# Side-chain edits in a nanobody modelled against a KTSC domain protein

The target is a KTSC domain-containing protein from Sphingomonadaceae, and the sequence used may be a single domain of it. The site comprises a strand near the amino terminus, a helical surface and the loops adjoining both. The binder is a nanobody (VHH) of 123 residues.

Target sequence: MIDRIGYDDDTGILSISFRDSGKYLYHEVPAVIFEAFCQALSAGTFFNERIKDRFRCVRDPERRRFGPNA

Starting design: EVQLVESGGGLVQPGRSLTLSCAASGFSIINKVMGWYRQAPGKQRELVAAILGTRTKYADSVKGRFTISRDNAKNSIYLQMNSLRPEDTALYYCAIRIFRRRSSSRYGARIYWGQGTQVTVSS

A model of the two together, with the target as the first chain:
Amino acid sequence: MIDRIGYDDDTGILSISFRDSGKYLYHEVPAVIFEAFCQALSAGTFFNERIKDRFRCVRDPERRRFGPNA
Amino acid sequence: EVQLVESGGGLVQPGRSLTLSCAASGFSIINKVMGWYRQAPGKQRELVAAILGTRTKYADSVKGRFTISRDNAKNSIYLQMNSLRPEDTALYYCAIRIFRRRSSSRYGARIYWGQGTQVTVSS
Repeated sequence: MIDRIGYDDDTGILSISFRDSGKYLYHEVPAVIFEAFCQALSAGTFFNERIKDRFRCVRDPERRRFGPNA
Repeated sequence: EVQLVESGGGLVQPGRSLTLSCAASGFSIINKVMGWYRQAPGKQRELVAAILGTRTKYADSVKGRFTISRDNAKNSIYLQMNSLRPEDTALYYCAIRIFRRRSSSRYGARIYWGQGTQVTVSS
């Protein structure tokens, strides 16, 4: 389940935070893809069809979903 | 402050109907993606129906039985649930996706959730 979406138009980096899985950075994402994401009725379906496995992805090692002492 | 308050849940027999309501405050629902999600015990939260303007989308399991609608004057969305089945038993959540521009080149979106309203379909 997607919780937050971020996009930097200067770098083409799309960030997606999942409620239970952490934050992932997708590289070289065109602005037109982000704009389509904004209009999608289901963020999860759009992610699976247009983002997942289509752009280079790294997990954000500095992002914690539920810190042990947070 | 963004708030979503669901109401209208309850215990009903199979084949009956319920209408869920979601009242929004702290922002206008106009031009926002909103939706109803549900979560049964031990399962992941799933999309039931979504609306943006006149566009709608439904989960296959509810298509033809459930209808999402919006009332901009009341800043609310609704879910009409007909022909209810035991497998529709779940906690139903209202959600809204809100975009924010953080700078000339940086954009963000956050999904806000209500507390949920329980729907139980049982003999």

Residues are numbered sequentially along each chain, without an antibody numbering scheme. Every structure and binding outcome here is a computed prediction, not a measurement.

In the starting model, the binder's CDR3 runs along the target from Asp3 to Asp9, pairing backbone with backbone, and also reaches the target's helical Phe34 and Cys38. CDR1 and CDR2 gather around target Leu41, while framework residues meet target Met1 and Ser42. Each variant carries an edit to the binder and is compared with the parent, the best design up to that point.

## Leu52Ile

In the model, Leu52Ile makes the binder less sticky toward the target. Leu52, in CDR2, rests against target Gln39. Isoleucine keeps that contact and adds target Leu41, but binder Arg45 loses its contact with target Met1. Since the two side chains are isomers, shape is the likely cause, with isoleucine branching closer to the backbone.

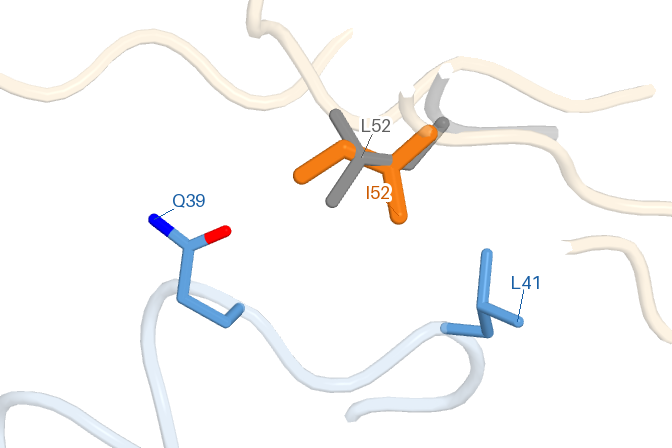
Leu52Ile beside target Gln39 and Leu41, with the old side chain in gray, the new one in orange and target residues in blue. Each close-up shows one of several predicted models, with close polar atoms joined by dashes; a bond that most other predictions lack is treated as absent in the text.

## Thr56Phe

With Thr56Phe in place, predicted binding stays about level. This CDR2 position only grazes target Leu41, whether it holds a small polar side chain or an aromatic ring. The added hydrophobic surface apparently finds little to cover, and the edit is not kept.

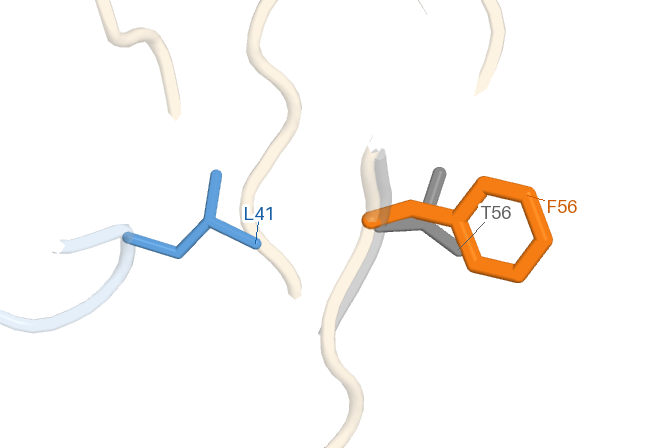
Thr56Phe near target Leu41.

## Ser105Leu

Compared with the parent, Ser105Leu is predicted to bind worse. Ser105, in CDR3, forms a backbone hydrogen bond with target Asp9 and another hydrogen bond to target Asp10. Leucine preserves the backbone pairing and lies against both aspartates, but loses the bond to Asp10. A hydroxyl probably suits this acidic loop better than a hydrocarbon does.

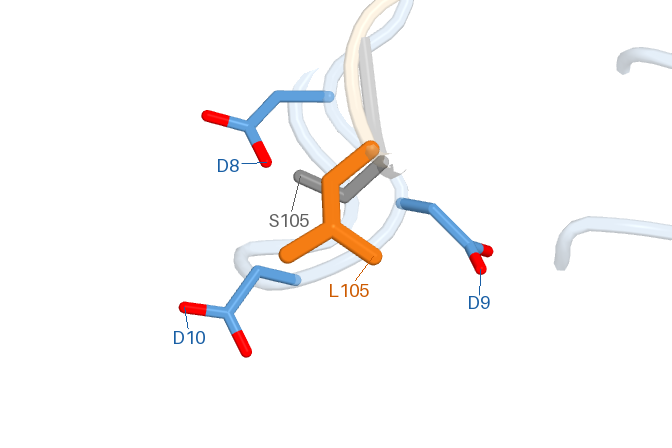
Ser105Leu with target Asp8, Asp9 and Asp10.

## Ala50Leu

Introducing Ala50Leu is expected to lower binding. Ala50, in CDR2, sits against target Leu41, and leucine extends to target Ser42 as well. Binder Lys57 gains a hydrogen bond to target Thr45, but binder Leu52 and Ile111 part from target Gln39 and Ile2, respectively. The extra bulk seems to be accommodated at the expense of packing elsewhere.

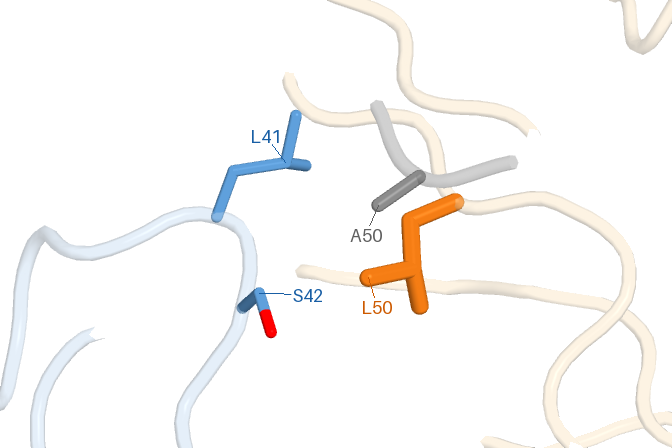
Ala50Leu beside target Leu41 and Ser42.

## Ile111Asn

Given Ile111Asn, the model expects diminished binding. Ile111, in CDR3, lies against target Ile2 and Asp3 and pairs with the backbone of Asp3. Asparagine instead pairs with the backbone of target Tyr7 and Asp9 and touches target Asp8 and Pro68, while binder Arg55 loses its hydrogen bond to target Gln39. This altered pose suggests that a large, mostly hydrophobic side chain here helps hold CDR3 in register.

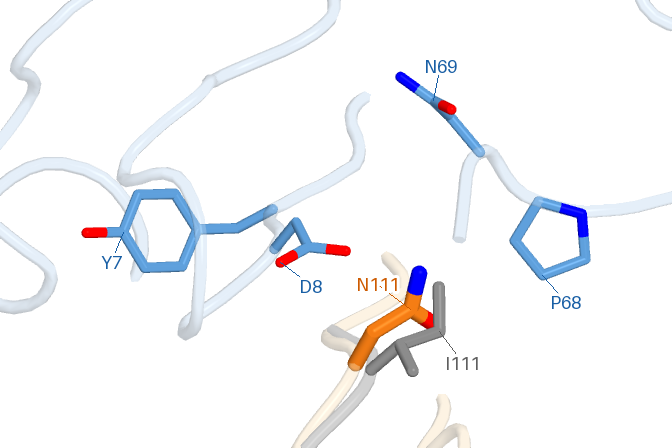
Ile111Asn, with the old binder laid onto the new pose, near target Tyr7, Asp8, Pro68 and Asn69.

## Arg110Leu

Arg110Leu loosens the binder's predicted hold on the target. Arg110, in CDR3, lies against target Arg4 despite their shared positive charge. Leucine keeps the contact without the like charge, and binder Arg97 gains a hydrogen bond to the backbone of target Cys38. These changes look favorable, so the contacts do not explain the loss.

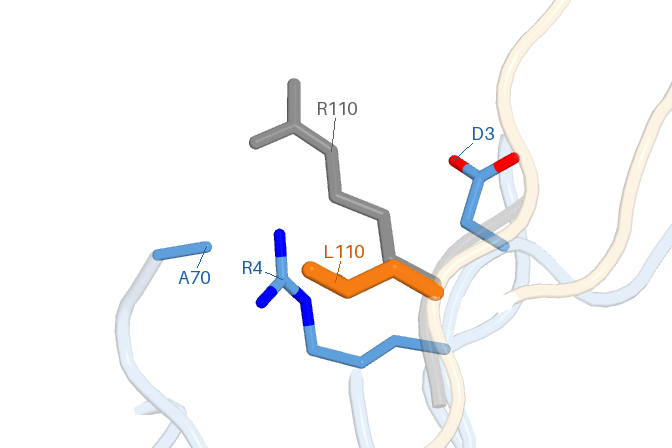
Arg110Leu with target Asp3, Arg4 and Ala70.

## Ala50Val

With Ala50Val in place, computed binding falls. Valine still meets target Leu41, but binder Val33 loses target Leu41, binder Leu52 loses target Gln39, and binder Lys57 loses target Ser42. Even a modest enlargement appears to hold the neighboring side chains away from the target.

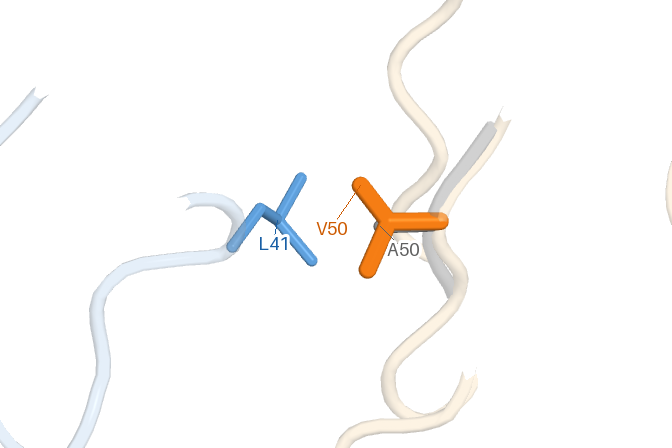
Ala50Val beside target Leu41.

## Leu52Pro

Against the parent, Leu52Pro is predicted to bind far worse. The model cannot place this variant on the target reliably, so the fate of the contact with target Gln39 is unknown. Proline restricts the backbone and lacks an amide hydrogen, and may therefore distort CDR2.

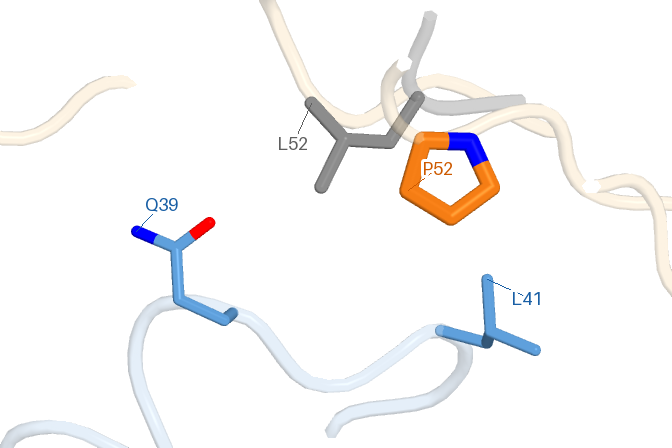
Leu52Pro with target Gln39 and Leu41.

## Ala50Met

Introducing Ala50Met sharply lowers predicted binding. Methionine touches target Leu41 as alanine does, but binder Leu52 again separates from target Gln39. That loss is shared with leucine and valine at position 50 and points to crowding, although the contacts do not show why methionine costs so much more.

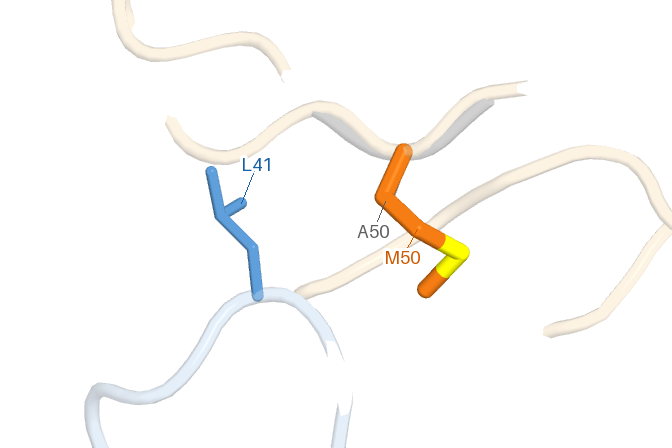
Ala50Met next to target Leu41.

## Leu52Phe

For Leu52Phe, the model anticipates weaker binding. The ring retains leucine's contact with target Gln39 and finds no new partner, while binder Arg106 in CDR3 loses its contact with target Asp8. A larger, flatter side chain may change how the whole binder is seated.

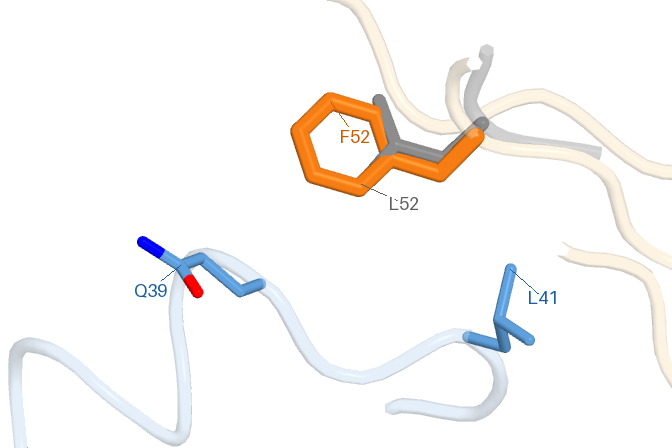
Leu52Phe beside target Gln39 and Leu41.

## Leu52Gly

As modelled, Leu52Gly leaves the binder less sticky toward the target. Without a side chain, the position gives up target Gln39 and only brushes target Leu41. Together with the isoleucine, proline and phenylalanine variants, this suggests that the site favors leucine's particular size and shape. The starting design remains the parent.

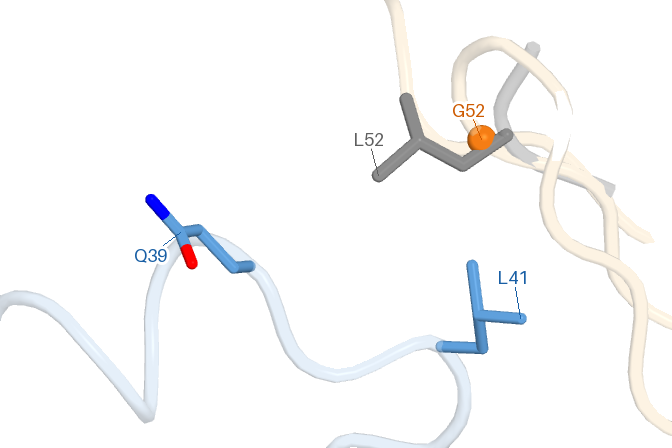
Leu52Gly near target Gln39 and Leu41.

## Ile111Tyr

With Ile111Tyr in place, predicted binding rises. Tyrosine keeps both the backbone pairing and the packing with target Asp3, and exchanges the contact with target Ile2 for one with the target's helical Ala43. Unlike asparagine, it preserves the register of CDR3, and its ring plausibly helps by spanning strand and helix. This variant becomes the parent.

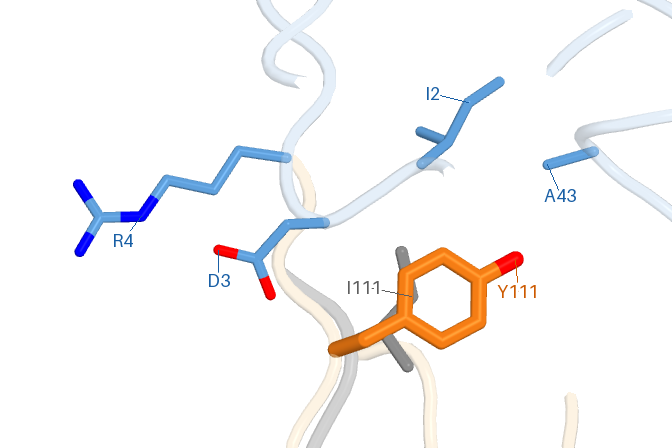
Ile111Tyr among target Ile2, Asp3, Arg4 and Ala43.

## Gly108Glu

Relative to the new parent, Gly108Glu is predicted to bind better. Gly108, in CDR3, makes only glancing contact with target Ile5 and Gly6. Glutamate adds a similarly light contact with target Arg4, and binder Ser105 gains a hydrogen bond to target Asp8. No salt bridge appears in this model, so the gain may reflect that new bond, longer-range attraction to Arg4 or a less flexible loop. The edit is carried forward with Ile111Tyr.

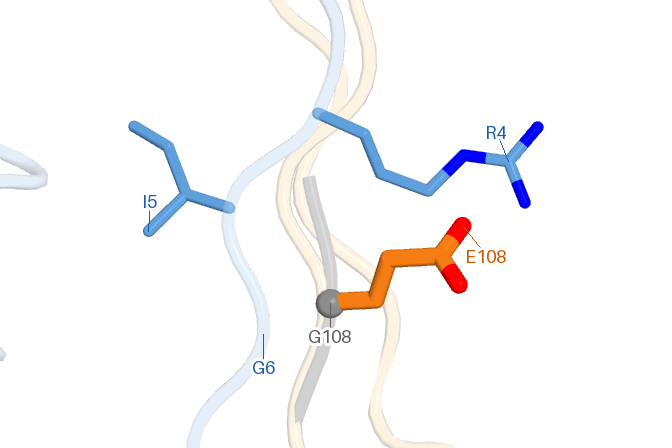
Gly108Glu alongside target Arg4, Ile5 and Gly6.

## Arg110Glu

Introducing Arg110Glu is expected to leave binding essentially intact. Glutamate replaces the like-charge contact with target Arg4 by a salt bridge. The cost of stripping water from the charges may offset their attraction, or binder Glu108 may already provide enough negative charge nearby. The parent keeps Arg110.

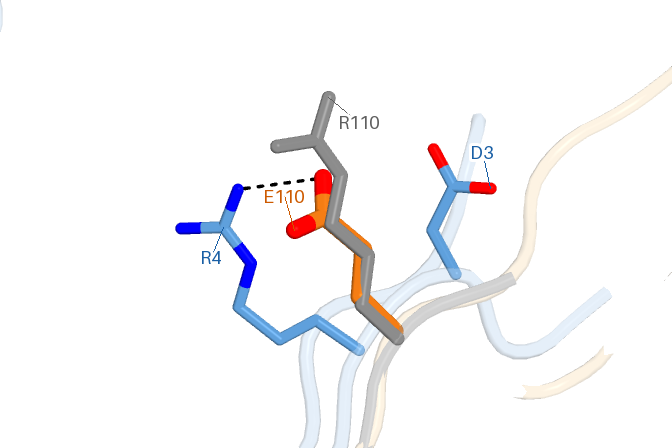
Arg110Glu with target Asp3 and Arg4.

## Arg55Thr

Given Arg55Thr, the model expects largely unaltered binding. Arg55, in CDR2, donates a hydrogen bond to the backbone of target Gln39 and leans on target Leu41. Threonine keeps only the Leu41 contact, which suggests that the hydrogen bond contributes little overall. The edit is not adopted.

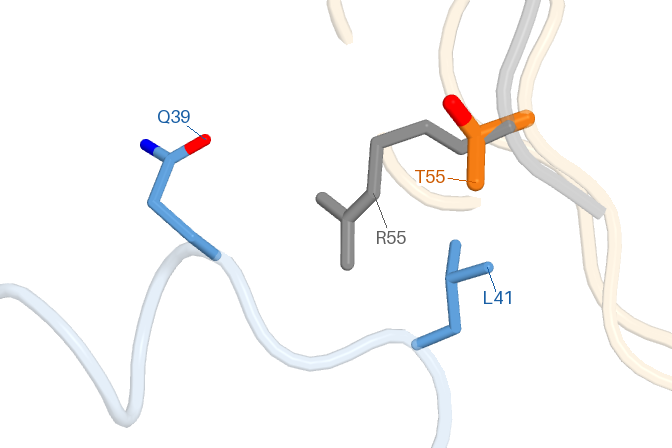
Arg55Thr beside target Gln39 and Leu41.

## Tyr107Phe

In the model, Tyr107Phe makes the binder neither appreciably more nor less sticky. Either residue at this CDR3 position pairs with the backbone of target Tyr7 and sets its ring against target Phe34. The hydroxyl therefore seems dispensable, and the parent is unchanged.

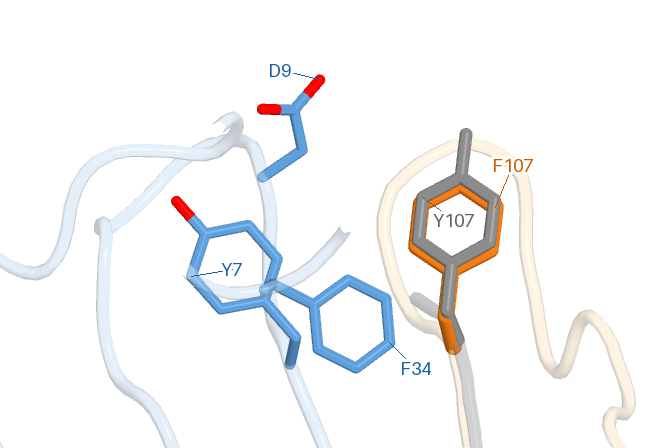
Tyr107Phe with target Tyr7, Asp9 and Phe34.

## Phe99Leu

With Phe99Leu in place, computed binding rises. Both side chains at this CDR3 position contact Phe34 and Cys38 on the target's helix, but in the variant binder Glu108 also forms a salt bridge with target Arg4. The smaller leucine may cover the same hydrophobic patch while letting CDR3 settle more favorably along the strand. The edit joins Gly108Glu and Ile111Tyr in the parent.

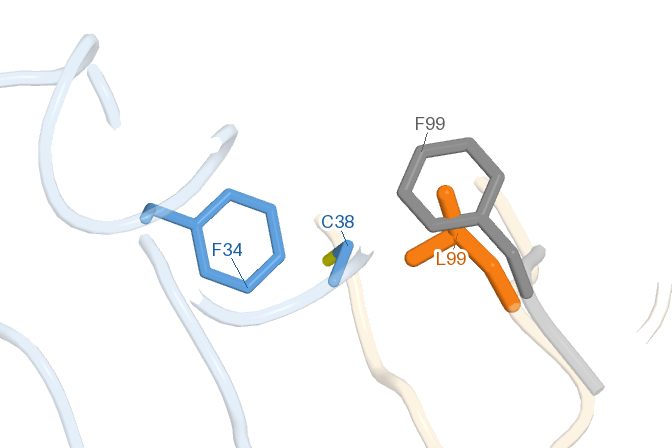
Phe99Leu beside target Phe34 and Cys38.

## Arg55Thr, repeated

Compared with the parent that now carries Leu99, Arg55Thr is predicted to bind about equally well. Threonine again gives up the hydrogen bond to target Gln39 while staying in contact with target Leu41. Agreement between the two backgrounds supports the inference that this bond is expendable. The parent retains Arg55.

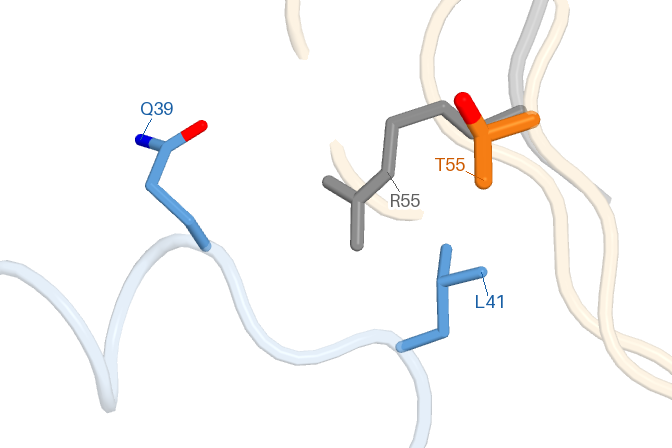
Arg55Thr with target Gln39 and Leu41.

## Arg110Tyr

Introducing Arg110Tyr is expected to lower binding. Like leucine, tyrosine stays against target Arg4 and removes the like-charge pairing. Both uncharged replacements fare worse than arginine whereas glutamate roughly matches it, so the position may prefer a flexible, well-hydrated side chain of either charge. This reading is tentative, because each replacement is made in a different parent. The edit is not kept.

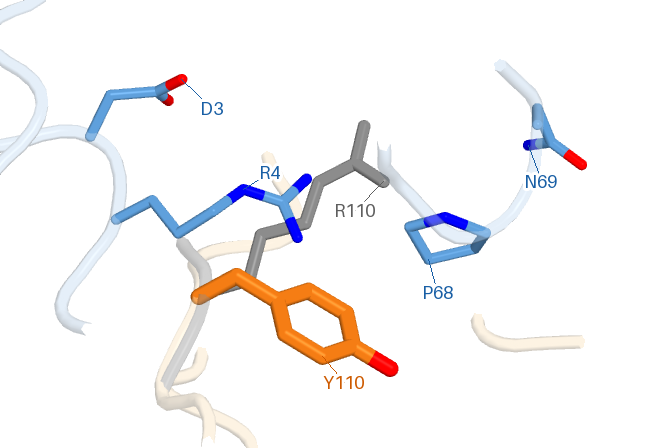
Arg110Tyr near target Asp3, Arg4, Pro68 and Asn69.

## The resulting design and what the predictions favor

The best design overall is Phe99Leu/Gly108Glu/Ile111Tyr, which is predicted to bind far better than the starting design and has a confidently modelled interface.

Final sequence: EVQLVESGGGLVQPGRSLTLSCAASGFSIINKVMGWYRQAPGKQRELVAAILGTRTKYADSVKGRFTISRDNAKNSIYLQMNSLRPEDTALYYCAIRILRRRSSSRYEARYYWGQGTQVTVSS

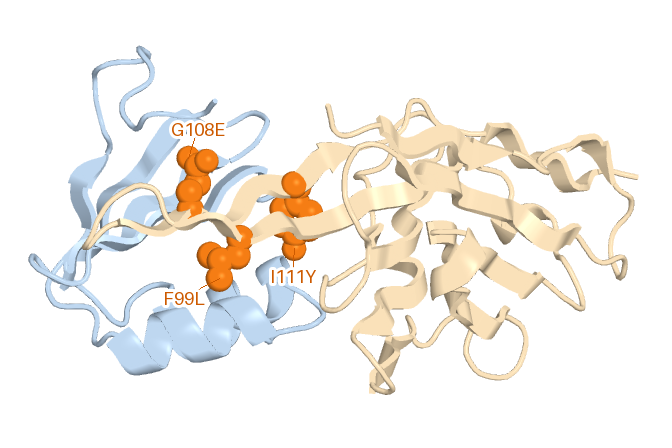
The whole final complex, with the target in pale blue, the binder in pale orange and the side chains of Phe99Leu/Gly108Glu/Ile111Tyr as orange spheres.

The predictions favor a CDR3 that pairs with the target's amino-terminal strand and the loop after it, with binder positions 105, 107, 109 and 111 bonded to the backbone of target Asp9, Tyr7, Ile5 and Asp3. Along this stretch they favor serine at 105 for target Asp8 and Asp10, glutamate at 108 for target Arg4, and tyrosine at 111 to reach target Ala43. The helical patch around target Phe34 is best served by leucine at binder position 99, with either tyrosine or phenylalanine at 107.

Around target Gln39 and Leu41, the models prefer a small alanine at binder position 50 and leucine at 52, while tolerating the replacements tried at 55 and 56. Binder Val33, Leu47, Lys57 and Arg97 also contact this region, and binder Arg45 and Trp113 cover target Met1, but no variant tests their importance.

The changes to avoid, on these predictions, are added bulk at binder position 50, especially methionine, and replacement of Leu52, especially by proline. Leucine at 105, asparagine at 111, and leucine or tyrosine at 110 are also disfavored.